# Side-chain swaps in a minibinder against an FAD-binding FR-type domain

## The target and its site

The target is an FAD-binding FR-type domain-containing protein from an Actinomycetales bacterium, and the sequence used may be just one domain of it. The binder is a 64-residue minibinder.

Target: MTVAASLAITARAAGFIARTKVMFARPVVEIGGIVHEFNWLTTHRFVMRPGPQRITVYFKRKESTGAHATTTIDVLPGETVHLVATLEGKGRFSLKMRRDRMDPRTADRAV

Starting design: MIKLTKKQLKELAEMIKEYYSDDGSSYGYSKEETLQVLRNFVAEIGEPDIDPEELFNKIMKAAA

In silico complex, binder last:
């Protein structure tokens, strides 16, 4: 049995205008064809198959979607990759791999 | 107490006008749903003490 991989994703809106645009919307992530709705500003962890996976992030309102952004991430068995999806004021998501405070280099510097 | 700028209130009013339905139409948000959205929104901007209903009423007066 292969050890599962995980994606930890946080969706946020940068600035007041972008936050207002999505006040009636929910973030959505599609991982390998499986669609997951989640919530803004909290980190959500989704189990996925290890290896390269296609990730698409967008927002969904009652009758529309928007700001589709796609990337491929390669996640090792047992690994969690952290992704931050930021909606910019122009209505486009930027997707960035985020290092948490437990990054080996950062952890060596902290305690 | 409302601490948003005039520009911020205008942006909120435009968004609320698009999605709020006071007649219960099937595609819009009810007042209760809109108040919950506003409660979440004020928390997200770091103003959890703003009363969502006072904000809603201010927005609706400005939109009238």
């Amino acid at each position: 049995m292969t050890v599962a991989a995980s994606l930890a994703i946080t969706a946020r809106a940068a600035g007041f205008i972008a936050r207002t645009k999505v006040m009636f919307a929910r973030p959505v992530v599609e991982i390998g064809g499986i669609v997951h709705e989640f919530n803004w500003l909290t980190t959500h962890r989704f189990v996925m198959r290890p290896g390269p996976q296609r990730i698409t992030v967008y927002f969904k309102r009652k009758e529309s979607t928007g700001a589709h952004a796609t990337t491929t991430i390669d996640v090792l068995p047992g690994e969690t990759v952290h992704l931050v999806a930021t909606l910019e004021g122009k209505g486009r998501f930027s997707l960035k791999m985020r290092r948490d405070r437990m990054d080996p280099r950062t952890a060596d510097r902290a305690v | 107490m409302i601490k948003l700028t005039k520009k911020q209130l205008k942006e909120l009013a435009e968004m609320i006008k698009e999605y709020y339905s006071d007649d219960g139409s099937s595609y819009g948000y009810s007042k209760e749903e809109t108040l919950q959205v506003l409660r979440n929104f004020v928390a997200e901007i770091g103003e959890p003490d703003i009363d969502p209903e006072e904000l809603f009423n201010k927005i609706m007066k400005a939109a009238a």

The target's site includes a helical stretch bearing Phe16, Arg19, Thr20, Lys21 and Val22, followed by Met23 and Phe24 in a loop. Strands contribute Arg12, Ala13 and Arg61, and other loops add Trp40, Leu41, Lys62 and Glu63. All structures and outcomes here are model predictions, not experimental findings. Each mutant is made from, and compared with, the best design so far.

## The two helical faces

Applied to the starting binder, Val37Ala + Glu44Gln is predicted to be highly beneficial for binding. Ala37, in helix 2, keeps valine's contacts with the target's Met23 and Phe24. Glu44 only rests against target Leu41, whereas Gln44 also packs on Arg19 and Trp40, hydrogen-bonds to the Ala13 backbone and bonds to Arg19 through its own backbone. An amide can donate hydrogen bonds where a carboxylate cannot, which may explain the gain, although neither swap is tested alone. Both are carried forward.

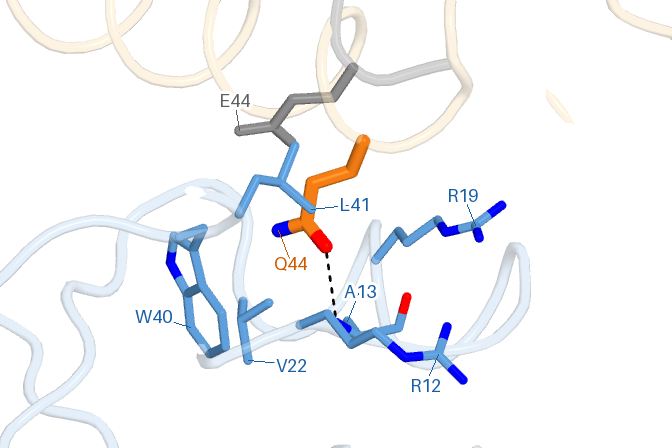
Glu44Gln near target Ala13, Arg19, Trp40 and Leu41, with the old side chain gray, the new one orange and target residues blue. Each close-up shows one of several predicted models, with close polar atoms joined by dashes; the text counts only contacts that most of the models share.

The sequence containing Ala37Trp + Phe41Val is predicted to bind much more loosely. No reliable pose emerges, and the mutant is dropped. Tryptophan may be too large for alanine's place against target Met23 and Phe24, while valine may leave a gap where the binder's Phe41 covers target Phe16, Arg19 and Thr20.

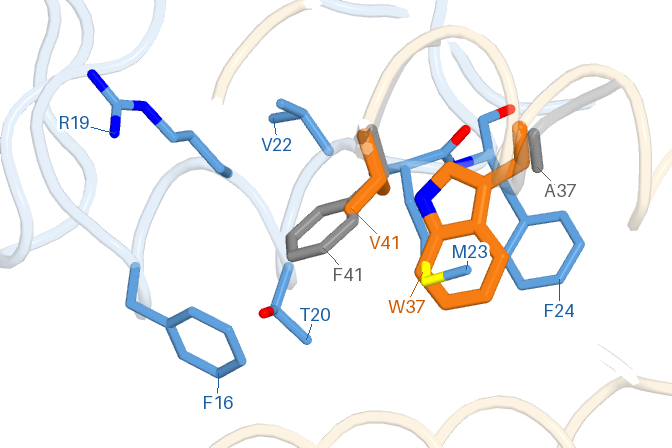
Ala37Trp + Phe41Val, laid onto the earlier design's pose, near target Phe16, Arg19, Met23 and Phe24.

The modelled interaction between the target and the Met15His + Tyr19His + Ile45Met mutant benefits. In helix 1, His15 retains most of methionine's packing, on target Thr20, Met23 and Phe24, and its ring adds a hydrogen bond to the Thr20 backbone. His19 stays on target Phe24 but gives up tyrosine's bond to Arg61, and Met45, like isoleucine, only grazes target Arg19. The binder's Ser25 gains a backbone bond to target Lys62, while its Tyr29 loses one to the Phe24 backbone. The His15 bond is a plausible contributor, and all three swaps are kept.

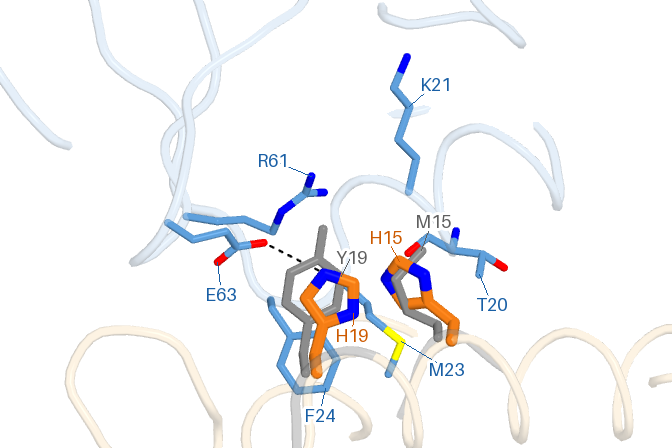
Met15His and Tyr19His beside target Thr20, Met23, Phe24 and Arg61.

## Helix 2 and its surroundings

The computed verdict on Phe41Tyr + Ala43Met + Met45Trp is greatly reduced binding. Tyr41 contacts target Arg19 and Met23 instead of Phe16, Arg19 and Thr20, and Met43 makes no lasting contact. Trp45 spreads over target Arg12, Ala13, Arg19, Trp40 and Leu41, but the binder's Gln44 loses both hydrogen bonds. The large indole may displace the glutamine, trading specific bonds for broad contact. The mutant is set aside.

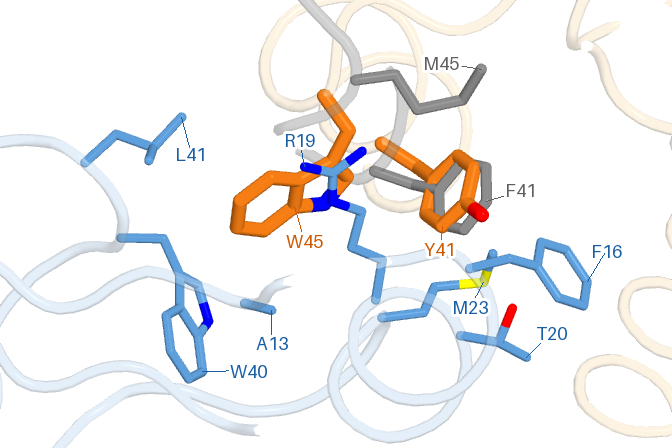
Phe41Tyr and Met45Trp among target Ala13, Phe16, Arg19, Trp40 and Leu41.

Leu38His + Gln44Val is predicted to be strongly detrimental to binding. The model cannot place this mutant with confidence, and it is discarded. Valine lacks the reach and the amide that Gln44 presents to the target's Ala13 backbone, and histidine puts a polar ring where leucine meets target Met23. Either could be responsible.

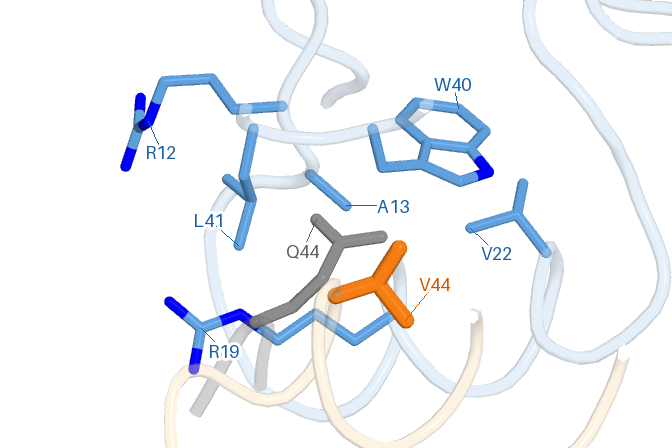
Gln44Val near target Ala13, Arg19, Trp40 and Leu41.

The sequence containing Ile2Met + Val42Ala binds more tightly in the model. Neither position, one near the binder's N terminus and the other in helix 2, holds a steady target contact before or after, so the contacts do not explain the gain. This mutant becomes the best design so far.

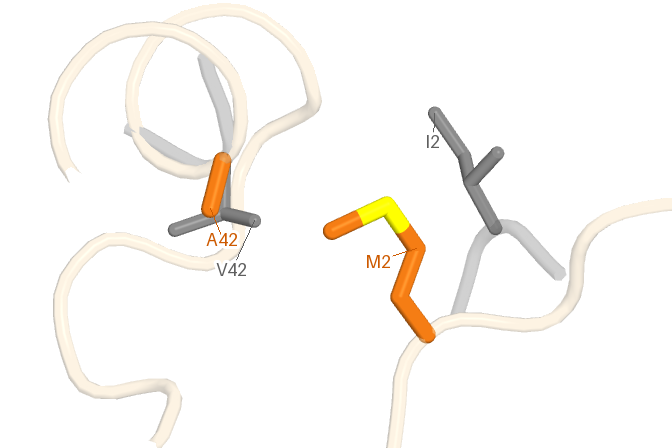
Ile2Met + Val42Ala, with the old binder laid onto the new pose and no target residue close enough to draw.

## Around the target's Phe16, Met23 and Phe24

The predicted interaction with the Ile16Ala + Phe41Thr mutant suffers badly. No dependable pose is found, and neither swap is kept. The binder's Ile16 ordinarily lies against target Met23, and its Phe41 against target Phe16, Arg19 and Thr20. Shrinking both probably strips too much hydrophobic surface from the interface.

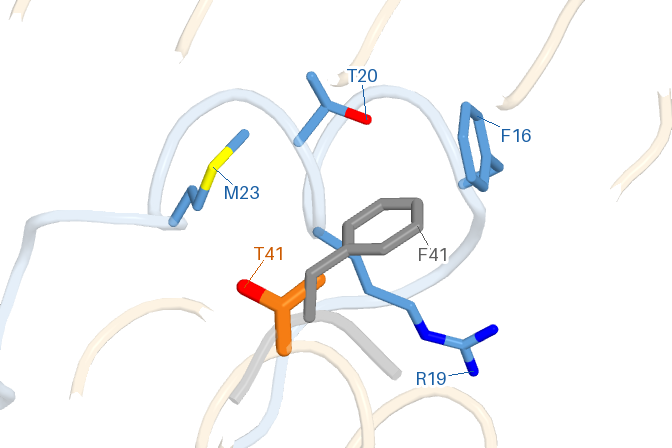
Phe41Thr facing target Phe16, Arg19, Thr20 and Met23.

The modelled verdict on Ala37Gly + Leu38Tyr is much weaker binding. Without alanine's methyl group, Gly37 hardly reaches target Met23 and Phe24, although Tyr38 keeps leucine's contact with Met23. The binder's Asn40 gains bonds to the backbone of target Val22 and Met23, but its loop loses contacts from Ser25 to target Lys62 and from Tyr27 to Glu63. This exchange suggests a shifted binder, and the mutant is dropped.

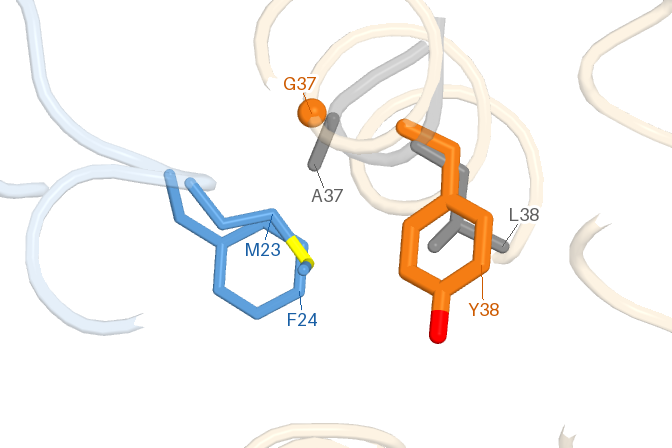
Ala37Gly + Leu38Tyr beside target Met23 and Phe24.

Applied to this binder, Tyr29Met + Thr34Asp is expected to be very harmful to binding. Tyr29, in the loop between the helices, packs on target Phe24 and Lys62 and bonds to the Lys62 backbone, while Met29 holds no steady contact. Asp34 only brushes the Phe24 ring that threonine packs against, perhaps because a carboxylate suits an aromatic surface poorly. The binder's Ser25 and Tyr27 contacts also disappear. Neither swap is retained.

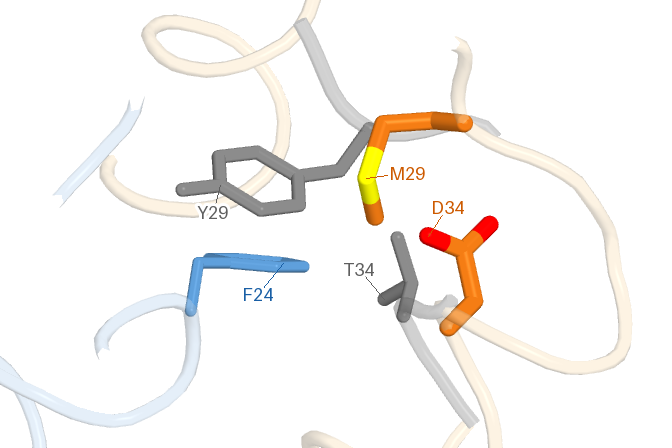
Tyr29Met + Thr34Asp near target Phe24, with the old binder laid onto the new pose.

The sequence containing Leu12Lys + Ser25Gln + Thr34Ile is predicted to bind far more loosely. Leu12 packs on target Phe16 and Thr20, whereas Lys12 packs on Phe16 and Met23 and hydrogen-bonds to Thr20. That bond may not repay the cost of placing a charge among hydrophobic groups. Gln25 loses serine's backbone bond to target Lys62, and Ile34 stays on Phe24. The mutant is not taken forward.

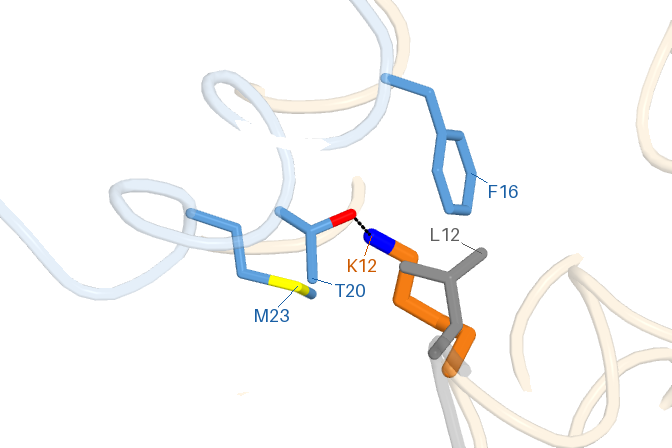
Leu12Lys beside target Phe16, Thr20 and Met23.

The computed interaction with the Ala37Pro + Leu38Tyr mutant suffers greatly. Both new residues keep their predecessors' contacts, Pro37 with target Met23 and Phe24 and Tyr38 with Met23. As in the earlier Tyr38 mutant, however, the binder's Asn40 engages the target while Ser25 and Tyr27 let go. The shared tyrosine may cause this shift, though proline and glycine both tend to destabilize helices. The pair is discarded.

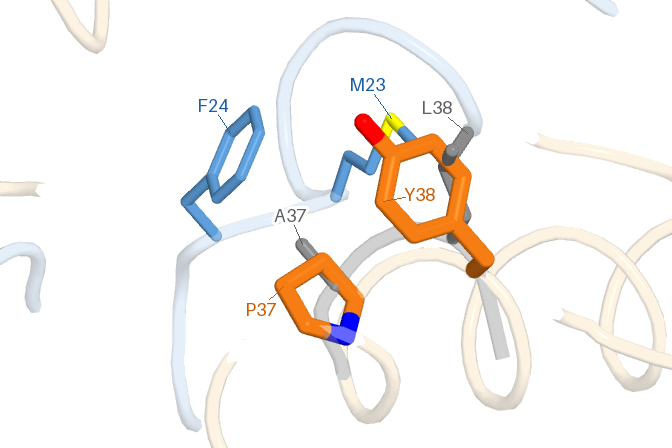
Ala37Pro + Leu38Tyr against target Met23 and Phe24.

The predicted verdict on His19Tyr + Phe41Asn + Gln44Leu is sharply reduced binding. The mutant has no trustworthy pose and is dropped. Position 19 merely regains its starting residue, so the likelier causes are the loss of the binder's aromatic ring against target Phe16 and of its amide bond to the target's Ala13 backbone.

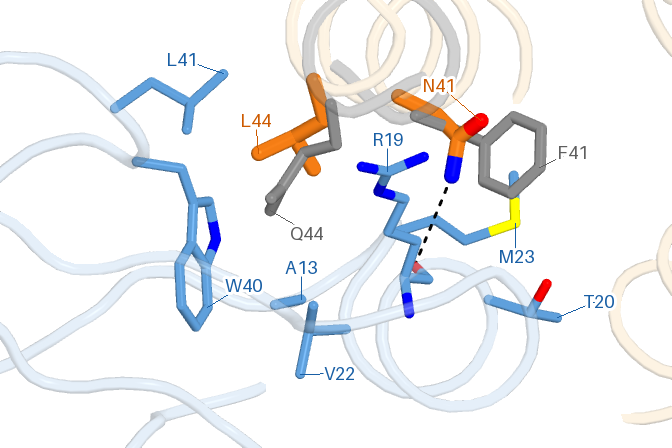
Gln44Leu and Phe41Asn near target Ala13, Arg19, Thr20 and Leu41.

## The connecting loop and the flanking helices

Gln8Lys + Glu11Thr + Glu33Asp is predicted to be roughly neutral for binding. Lys8 and Thr11 pack on target Phe16 as their predecessors do, and Asp33 preserves the salt bridge with target Lys62. These positions appear to tolerate polar replacements that keep the same contacts. The best design so far is unchanged.

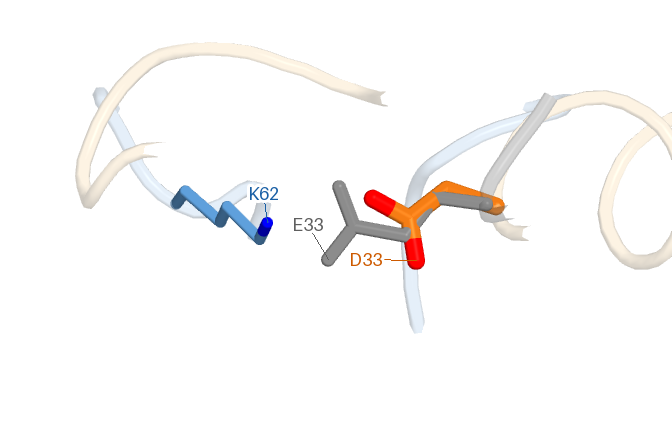
Glu33Asp beside target Lys62.

The sequence containing Glu11Pro + Gly28Pro + Tyr29Lys is modelled as binding much more loosely. Pro11 still touches target Phe16 but may distort helix 1. Pro28, which has no backbone NH, loses glycine's hydrogen bond to target Lys62. Lys29 keeps tyrosine's contact with target Phe24 but not with Lys62, whose charge may repel it. The binder's Ser25 and Tyr27 contacts go too, and the mutant is set aside.

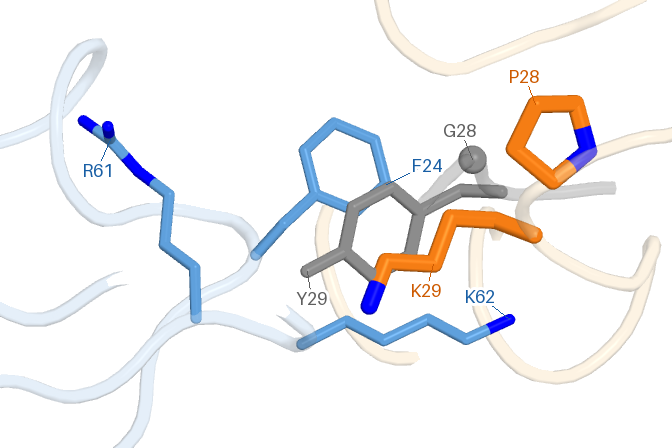
Tyr29Lys and Gly28Pro near target Phe24, Arg61 and Lys62.

The predicted interaction with the Leu4Phe + Tyr29Trp mutant suffers markedly. Phe4 takes over leucine's contact with target Phe16. Trp29 still packs on target Phe24 and Lys62 but lacks tyrosine's bond to the Lys62 backbone. An aromatic ring alone may therefore be insufficient here, although the bulkier Phe4 could also contribute. Neither swap is kept.

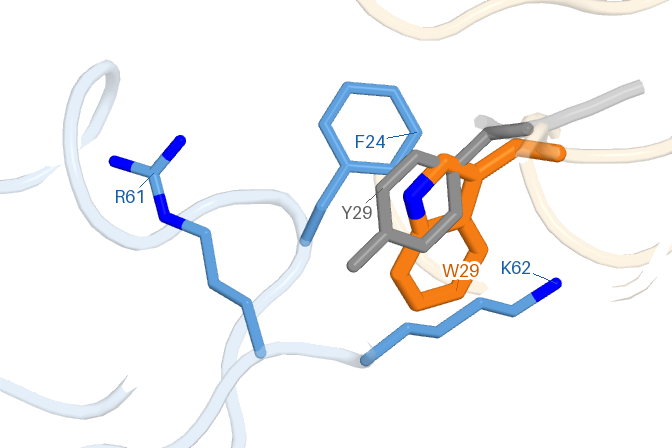
Tyr29Trp beside target Phe24, Arg61 and Lys62.

The computed verdict on Leu12Gly + Ser26Phe + Glu33Ala is greatly weakened binding. The model settles on no convincing pose, and the mutant is discarded. The swaps remove the leucine that packs on target Phe16 and Thr20, put a large ring where serine meets target Glu63, and delete the charge that pairs with target Lys62. Their effects cannot be separated.

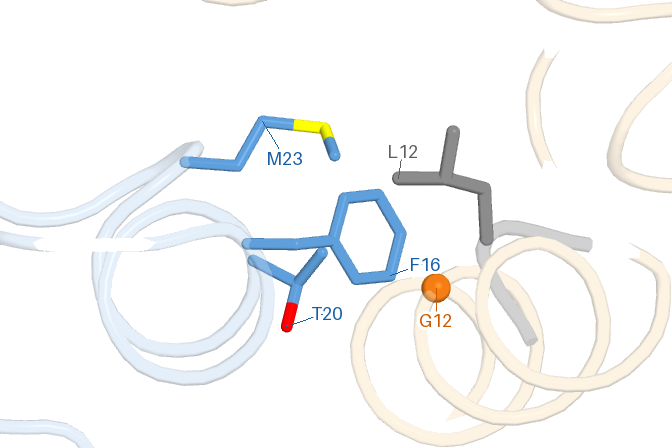
Leu12Gly facing target Phe16, Thr20 and Met23.

## Contacts from the target's Phe16 to Phe24

Applied to this binder, Glu11Tyr + Ala37Met + Phe41Tyr is predicted to be highly detrimental. Tyr11 extends beyond target Phe16 to Ile17 and Thr20, but Met37 keeps only Phe24 and loses Met23. Tyr41 bonds to target Thr20 and, as in the earlier Tyr41 mutant, trades Phe16 for Met23. The binder's His15 and Ile16 also leave target Met23, suggesting that the extra bulk unsettles a close fit. The mutant is dropped.

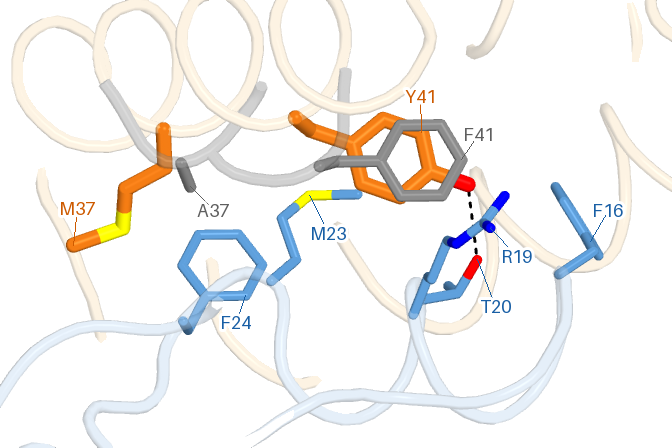
Phe41Tyr and Ala37Met among target Phe16, Arg19, Thr20, Met23 and Phe24.

The sequence containing His19Lys + Gly24Glu is predicted to bind with about the same tightness. Lys19 packs on target Phe24 as histidine does, and its charge lies near target Arg61 without an evident net penalty. Gly24 only skims target Lys62, and Glu24 makes no stable contact. The best design so far stays in place.

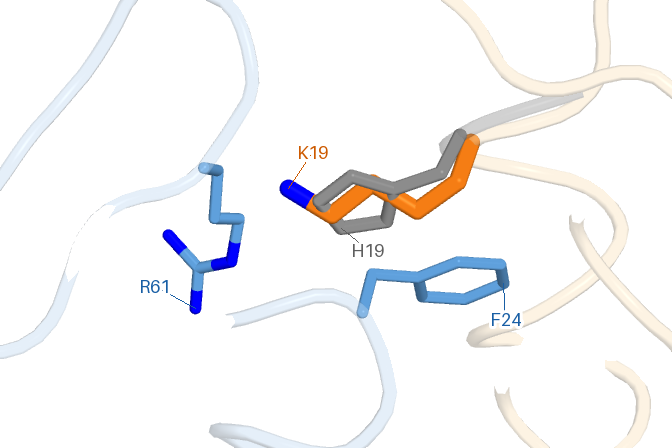
His19Lys near target Phe24 and Arg61.

The modelled interaction with the Gln8Phe + His15Leu mutant suffers severely. Phe8 packs on target Phe16 as glutamine does. Leu15 keeps target Thr20, Met23 and Phe24 but loses Lys21 and cannot form histidine's bond to the Thr20 backbone, while the binder's Ile16 and Leu38 come off target Met23. The result fits a role for that bond, without isolating it. The swaps are not kept.

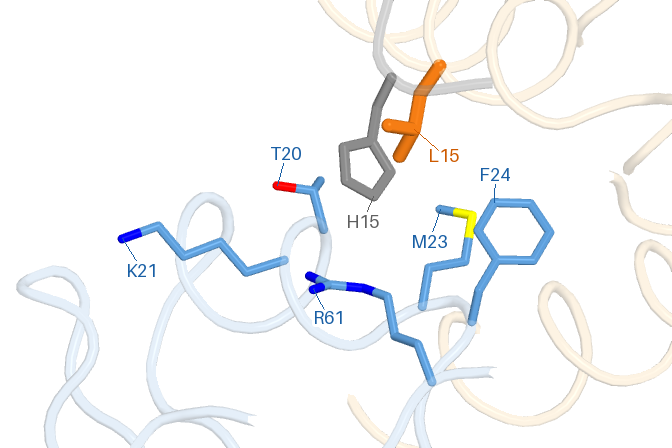
His15Leu beside target Thr20, Lys21, Met23 and Phe24.

## What the target asks of a binder

The best design overall carries Ile2Met + Met15His + Tyr19His + Val37Ala + Val42Ala + Glu44Gln + Ile45Met. It has a confidently modelled interface and is predicted to bind far better than the starting design.

Final design: MMKLTKKQLKELAEHIKEHYSDDGSSYGYSKEETLQALRNFAAQMGEPDIDPEELFNKIMKAAA

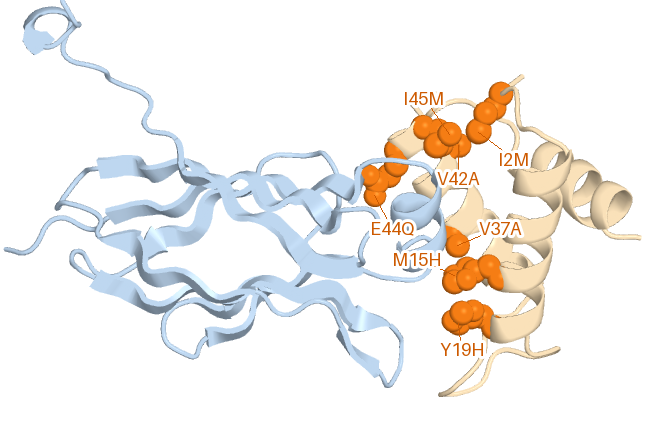
The whole final complex, with the target pale blue, the binder pale orange and side chains that differ from the start as orange spheres.

Because every mutant combines swaps, preferences at single positions are inferences. The predictions favor a close hydrophobic fit over the target's Phe16, Thr20, Met23 and Phe24, supplied by the binder's Leu12, Ile16, Leu38 and Phe41, with a small alanine at position 37. Around this patch they favor side chains that hydrogen-bond to the target's backbone: His15 to Thr20, Gln44 to Ala13 and Tyr29 to Lys62. They also favor an acidic residue at binder position 33 and a loop whose Ser25 and Gly28 backbones reach target Lys62.

Binder positions 8, 11, 19 and 24 appear to accept some polar substitutions. The predictions disfavor mutants that replace the binder's Phe41, Tyr29 or Gln44, put proline or glycine in its helices, or add bulk at positions 37, 38 or 45. New contacts appear to be of little value when they displace the existing hydrogen bonds.